User: The target is 3-dehydroquinate dehydratase from Leptothrix cholodnii: MNILVLNGINLNMFGKRDPKQYGTITLAQIDEQLDALGAELGATVQHFQSNHEGEMAERIHQAHVDNVDAVLINAGAWTHYSYGIRDALAILKCPIVEVHMSNIHAREPFRHHSVIAEIARGQIAGFGVDSYLMGLRAAVNLVNAAKAG

The starting minibinder is: GKLSEKEVKKIVDETFLDILKQRKVIGKIVSLLQSGNDKAAEKIYMDHVEKKMKKKGVSVEANKKMAEKLAKKYLKEFKRELLNGEGAQ

The two are predicted to dock like this:
Amino acid sequence: MNILVLNGINLNMFGKRDPKQYGTITLAQIDEQLDALGAELGATVQHFQSNHEGEMAERIHQAHVDNVDAVLINAGAWTHYSYGIRDALAILKCPIVEVHMSNIHAREPFRHHSVIAEIARGQIAGFGVDSYLMGLRAAVNLVNAAKAG
Amino acid sequence: GKLSEKEVKKIVDETFLDILKQRKVIGKIVSLLQSGNDKAAEKIYMDHVEKKMKKKGVSVEANKKMAEKLAKKYLKEFKRELLNGEGAQ
């Protein structure tokens, strides 16, 4: 099965900002852990990050054309305001799992709302890297449950 | 009457959450901030704050100066996160 992991605006800066607020793990390290877990679960994991909404939307369109089995997304700040990213995601027919490293409800009020949440199959937030790992496991389980029917 | 800073902040915060649910309004605010027209974005935000005050029976005149201060601060913080975002998310 093919799982696509999407990382939105500024997430290329994981591990490259104030470690007290943002931690030390890099996006490359997150991707490595997802690849390792994917191999254990029998999933091929693809990764994409962009700081440009148009590029992200086009990558999502390609995922639709390619019939990817599930999408895991951390949209960064776009989570809270980007209806363009939401509309692109809404084209997909596969499960969408929304992830966040932090508990977004414990932060600024503008982070409490996700425009993605209402089209996602589920949301995992507040566990750091484990949000991604649990999200990948959830995505694989959803794909396997659909095939078992 | 005149509200405390905390009470005005609650209205200002709630107003922005309502704006985030309105795709056309938040879309315009983001576009204005990205083009450097911060004053126009502040005006849109304040128009919505004033509407919410009126709906709650709160005097706009008595509270406008505090609300403008808080809304300007809120948009500055939002703009910073829009450009420098979700590294810890």

Where do they meet?

Advisor: Binder helices 1, 2 and 4 cover a patch around target Y81, Y83, P109, F110 and H113. Binder F16, L20, Y74 and F78 gather around target F110, and binder R23 forms a salt bridge with target D87. Every structure and binding outcome here is computed, not measured. Each step is compared with the template, the best design so far.

User: What does G85->W do, in the binder's C-terminal loop?

Advisor: It is predicted to be neutral, so the template stands. Glycine only grazes target N10, while tryptophan lies against target I9, N51 and H52 in a shifted pose. The added contact brings no evident gain.

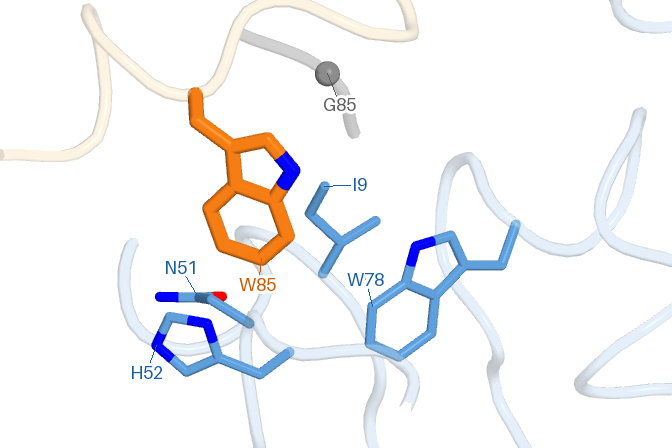
G85->W near target I9, N51 and H52, with the old binder overlaid on the new pose: old side chain gray, new orange, target residues blue. In every panel, a dashed line is a polar contact in that particular model; the discussion ignores those that don't recur across predictions.

User: And N84->F, next door?

Advisor: Predicted affinity is about unchanged, and the substitution is dropped. Asparagine brushes target N10; phenylalanine brushes N10 and R17, apparently finding little surface to bury its ring against.

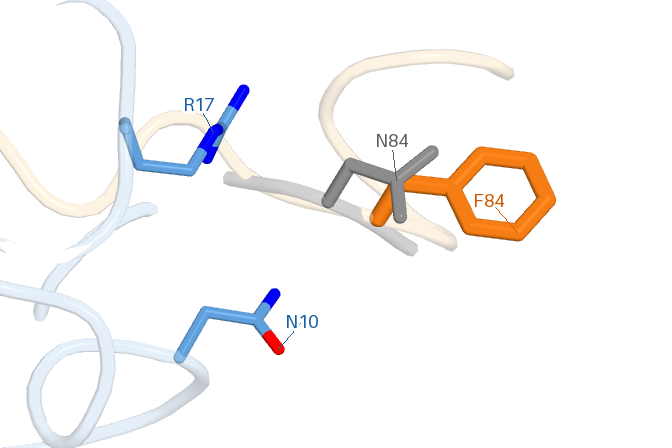
N84->F with target N10 and R17.

User: What about L17->F, R23->E and F78->H, in helices 1, 2 and 4?

Advisor: The combination is predicted to diminish binding greatly, yielding no reliable pose, and is discarded. Binder L17 is peripheral, but R23 pairs with target D87, which glutamate would probably repel. Histidine also puts a polar ring where binder F78 meets target Y81 and F110. Their separate effects are unknown.

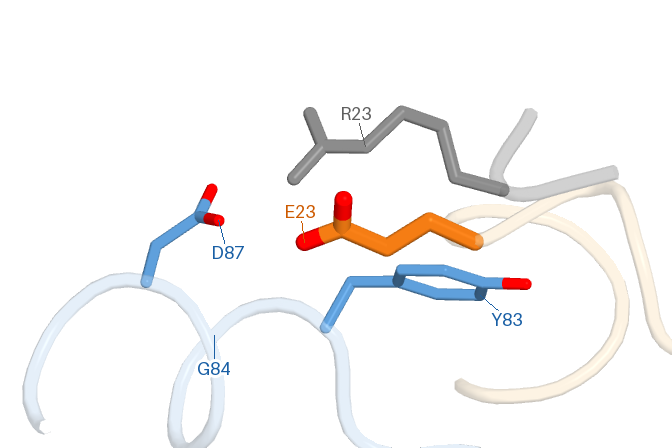
R23->E with target Y83, G84 and D87.

User: How about D13->Y in helix 1, G27->N in helix 2 and N84->L in the loop?

Advisor: Predicted affinity rises, and all three enter the template. Binder Y13 rests on target P109 as the aspartate did, and an aromatic ring may suit proline better. Binder N27 gains faint contact with target Y81 and Y83, while L84 has no stable partner. No one substitution can take the credit.

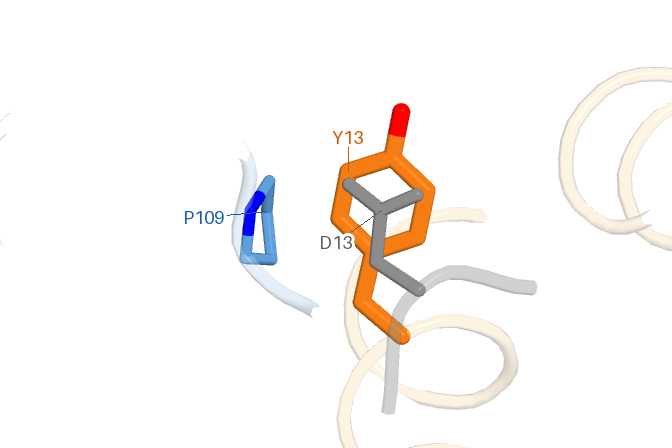
D13->Y with target P109.

User: What happens with E77->D in helix 4?

Advisor: It is predicted to be neutral and is not kept. The shorter acid mostly withdraws from target F110, suggesting that this contact contributes little.

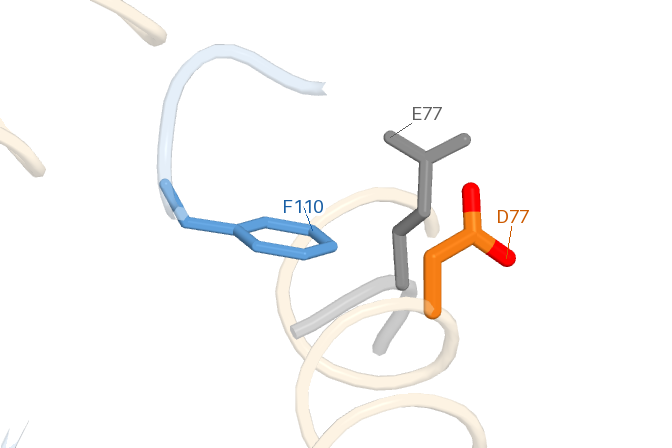
E77->D with target F110.

User: And Y13->W with Y74->R and F78->R in helix 4?

Advisor: Together they are predicted to destabilize the complex severely, leaving no dependable pose, so the template stays. Binder Y13 and Y74 cover target P109, while Y74 and F78 enclose target F110. Two positive charges probably suit this nonpolar patch poorly, though the tryptophan may contribute too.

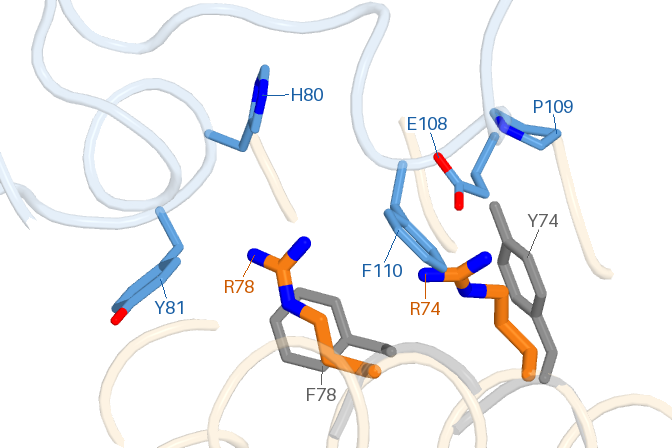
F78->R and Y74->R overlaid on the earlier pose, with target H80, Y81, E108, P109 and F110.

User: What does G85->W do on the current template?

Advisor: Here it is predicted to boost binding, and it is kept. Glycine skims target N10 and R17; tryptophan nestles against N10, M13 and R17, with a backbone hydrogen bond to N10. The pose shifts: binder Y13 reaches target H112, and binder Y74 leaves target F110. The three substitutions adopted earlier evidently change where this ring can settle.

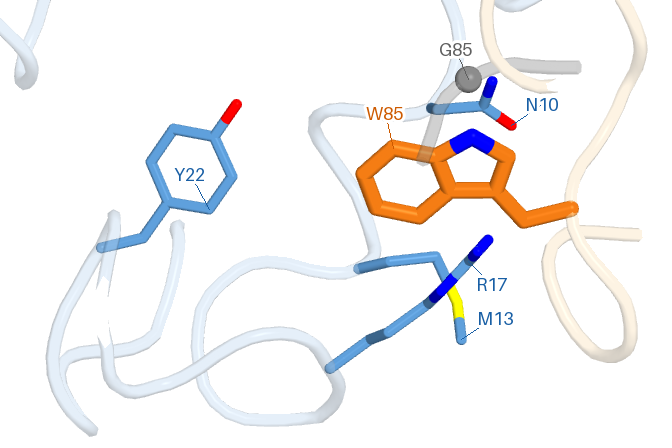
G85->W with target N10, M13, R17 and Y22, the old binder overlaid on the new pose.

User: What about N27->L, F78->L and E81->I?

Advisor: Predicted affinity falls steeply, no credible pose emerges, and the set is rejected. Binder N27 is marginal, but F78 offers a ring to target Y81 and F110, and binder E81 a salt bridge to target R111. Losing either could matter; added hydrophobicity apparently does not compensate.

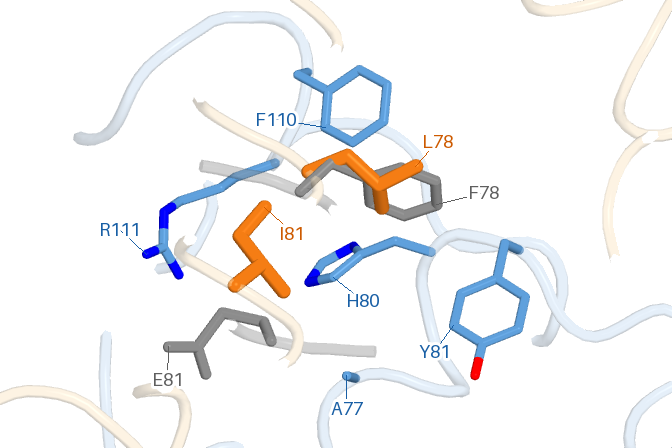
E81->I and F78->L with target A77, H80, Y81, F110 and R111.

User: And R23->N, E81->F and the loop substitution A88->W?

Advisor: These are predicted to be strongly deleterious, with no trustworthy pose, and are set aside. They remove the charges that pair with target D87 and R111. They also put a bulky ring where binder A88 touches target M13 and its backbone hydrogen-bonds to target N12 and N51. Lost pairing or crowding could be responsible.

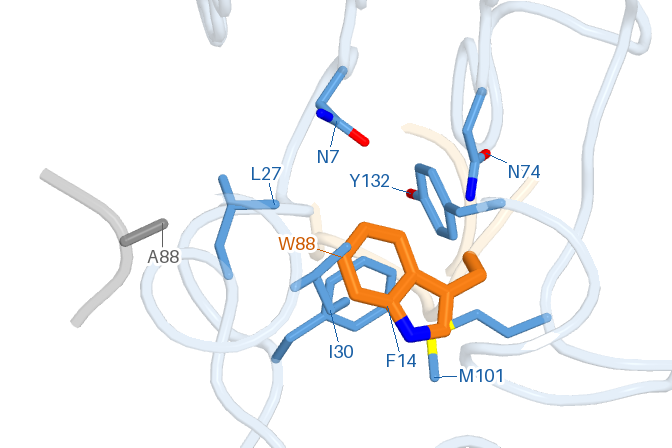
A88->W overlaid on the earlier pose, with target residues including N7, F14, L27 and I30.

User: What does W85->D do?

Advisor: It is predicted to diminish binding sharply, so tryptophan stays. Aspartate hardly reaches target N10 and R17, losing the M13 contact and the backbone hydrogen bond as the pose shifts. This site seems to prefer a broad ring to a small acid, despite the nearby arginine.

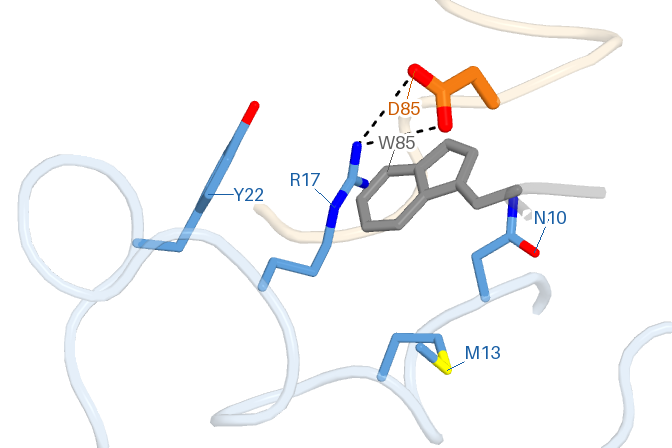
W85->D with target N10, M13, R17 and Y22.

User: How does L20->Q in helix 1 fare?

Advisor: It is predicted to stabilize the complex and joins the template. Leucine lies against target F110 and H113. Glutamine keeps the H113 contact and the backbone hydrogen bond to target Y83, while adding hydrogen bonds to the backbone of target H80 and F110. Its amide probably satisfies polar groups that leucine can only cover.

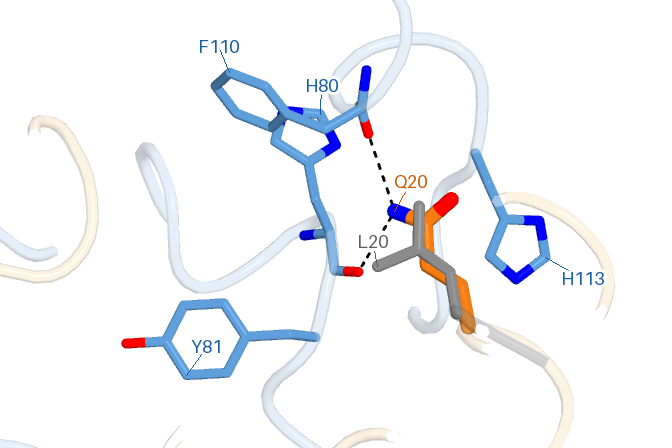
L20->Q with target H80, Y81, F110 and H113.

User: And I26->M in helix 2?

Advisor: Predicted affinity rises, and methionine is carried forward. Isoleucine touches target Y81 and Y83, methionine only Y81. Meanwhile binder Q20 and Y74 gain contact with target F110, Y74 by a hydrogen bond to its backbone, and binder Y13 leaves target H112. The flexible, unbranched chain may let its neighbors seat better.

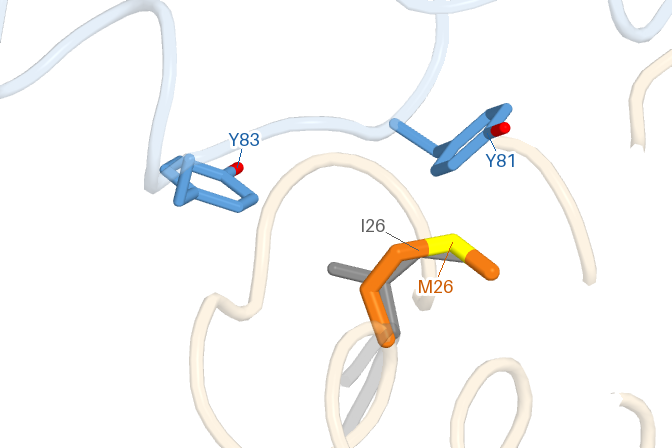
I26->M with target Y81 and Y83.

User: What about Y13->I, N27->R and, in helix 4, L82->V?

Advisor: The trio is predicted to be deleterious and is not adopted. Binder I13 still meets target P109, and R27 loses asparagine's faint contacts. Binder L82 spans target A77, H80, Y81 and F110, whereas valine reaches only Y81 and lacks the backbone hydrogen bond to it. That shortfall is a plausible cause, though it is not isolated.

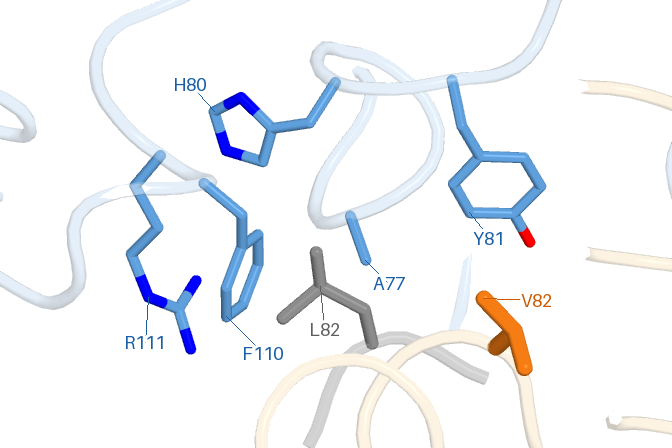
L82->V with target A77, H80, Y81, F110 and R111.

User: And L83->M in the loop?

Advisor: Predicted affinity falls, so leucine remains. Both make a backbone hydrogen bond to target N10, but only leucine leans on target Y81. Its branched shape seems to fit better, and the salt bridge regained between binder E81 and target R111 does not offset the loss.

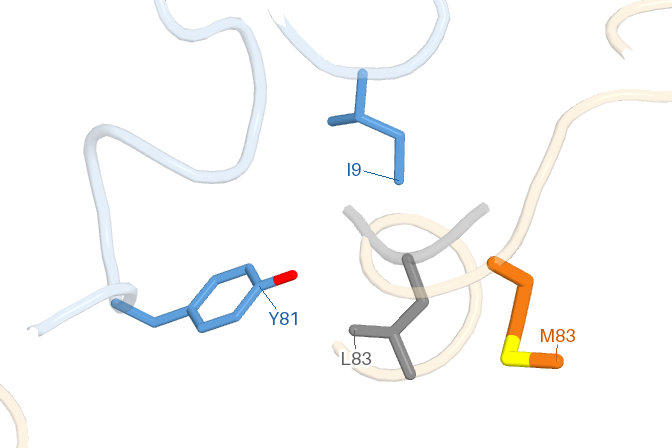
L83->M with target I9 and Y81.

User: What do M26->I, W85->G and, in helix 4, R80->D do together?

Advisor: They are predicted to destabilize the complex, and the template holds. Binder I26 regains target Y83, and neither side chain at binder position 80 has a lasting contact. Glycine gives up tryptophan's packing against target N10, M13, R17 and Y22, and the shifted pose pulls binder L82 off target Y81. Undoing two earlier gains probably explains the decline.

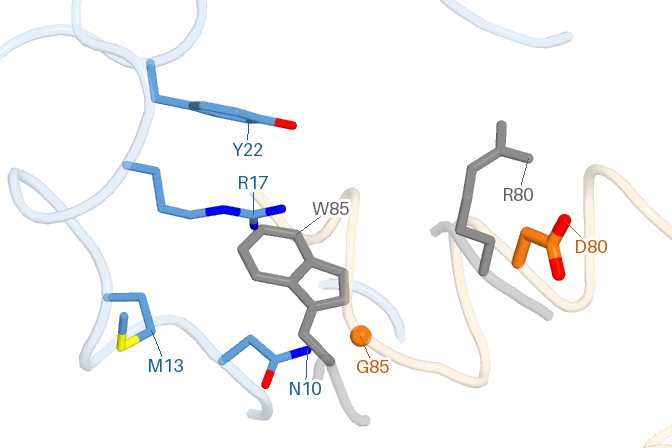
W85->G and R80->D with target N10, M13, R17 and Y22.

User: What about Q20->L?

Advisor: This reversal is predicted to diminish binding substantially, so glutamine stays. Leucine still contacts target F110 and H113 but cannot hydrogen-bond to the backbone of H80 and F110, which supports the idea that the amide matters.

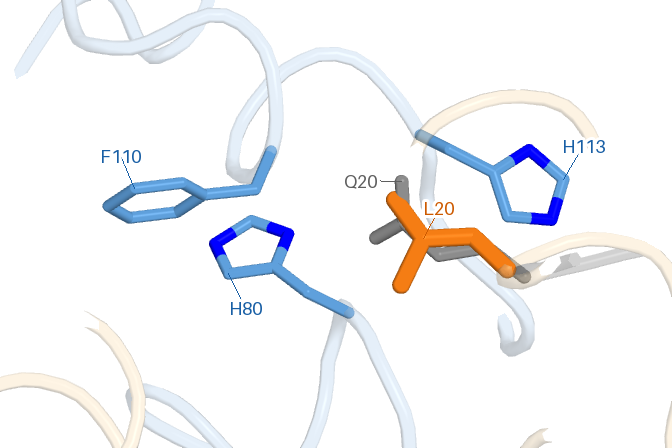
Q20->L with target H80, F110 and H113.

User: And Y74->F?

Advisor: It is predicted to be deleterious, and tyrosine is retained. Phenylalanine preserves the packing against target P109 and F110 but lacks the hydroxyl that bonds to the F110 backbone. Binder Q20 also loses its packing there, so the hydroxyl may help organize this patch.

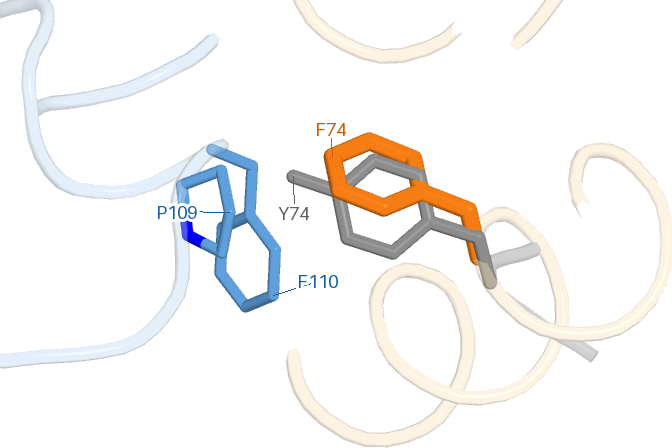
Y74->F with target P109 and F110.

User: Which design comes out best?

Advisor: The template carrying D13->Y, L20->Q, I26->M, G27->N, N84->L and G85->W. Its modelled interface is confident, and its predicted binding is far better than the starting design's: GKLSEKEVKKIVYETFLDIQKQRKVMNKIVSLLQSGNDKAAEKIYMDHVEKKMKKKGVSVEANKKMAEKLAKKYLKEFKRELLLWEGAQ

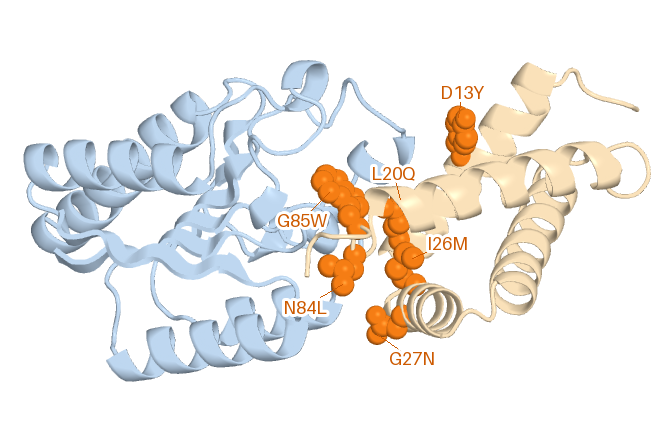
The final complex, target pale blue and binder pale orange, with side chains that differ from the start as orange spheres.

User: So what does this target want from a binder?

Advisor: The predictions favor nonpolar cover for target Y81, P109 and F110, with well-placed hydrogen bonds. On the binder, that means glutamine at 20 and tyrosine at 74 to reach the target's backbone, methionine at 26 and leucine at 83 against target Y81, and tryptophan at 85 against target N10, M13, R17 and Y22, although its benefit depends on the surrounding sequence.

Binder Y13, F78, L82 and the R23 salt bridge to target D87 also look worth keeping, but that evidence comes from combined substitutions. Position 77 tolerates a shorter acid.

The predictions argue against leucine at binder position 20, phenylalanine at 74, methionine at 83 and a small or acidic residue at 85. Less certainly, they disfavor positive charges at 74 and 78, an acid at 23 and bulk at 88.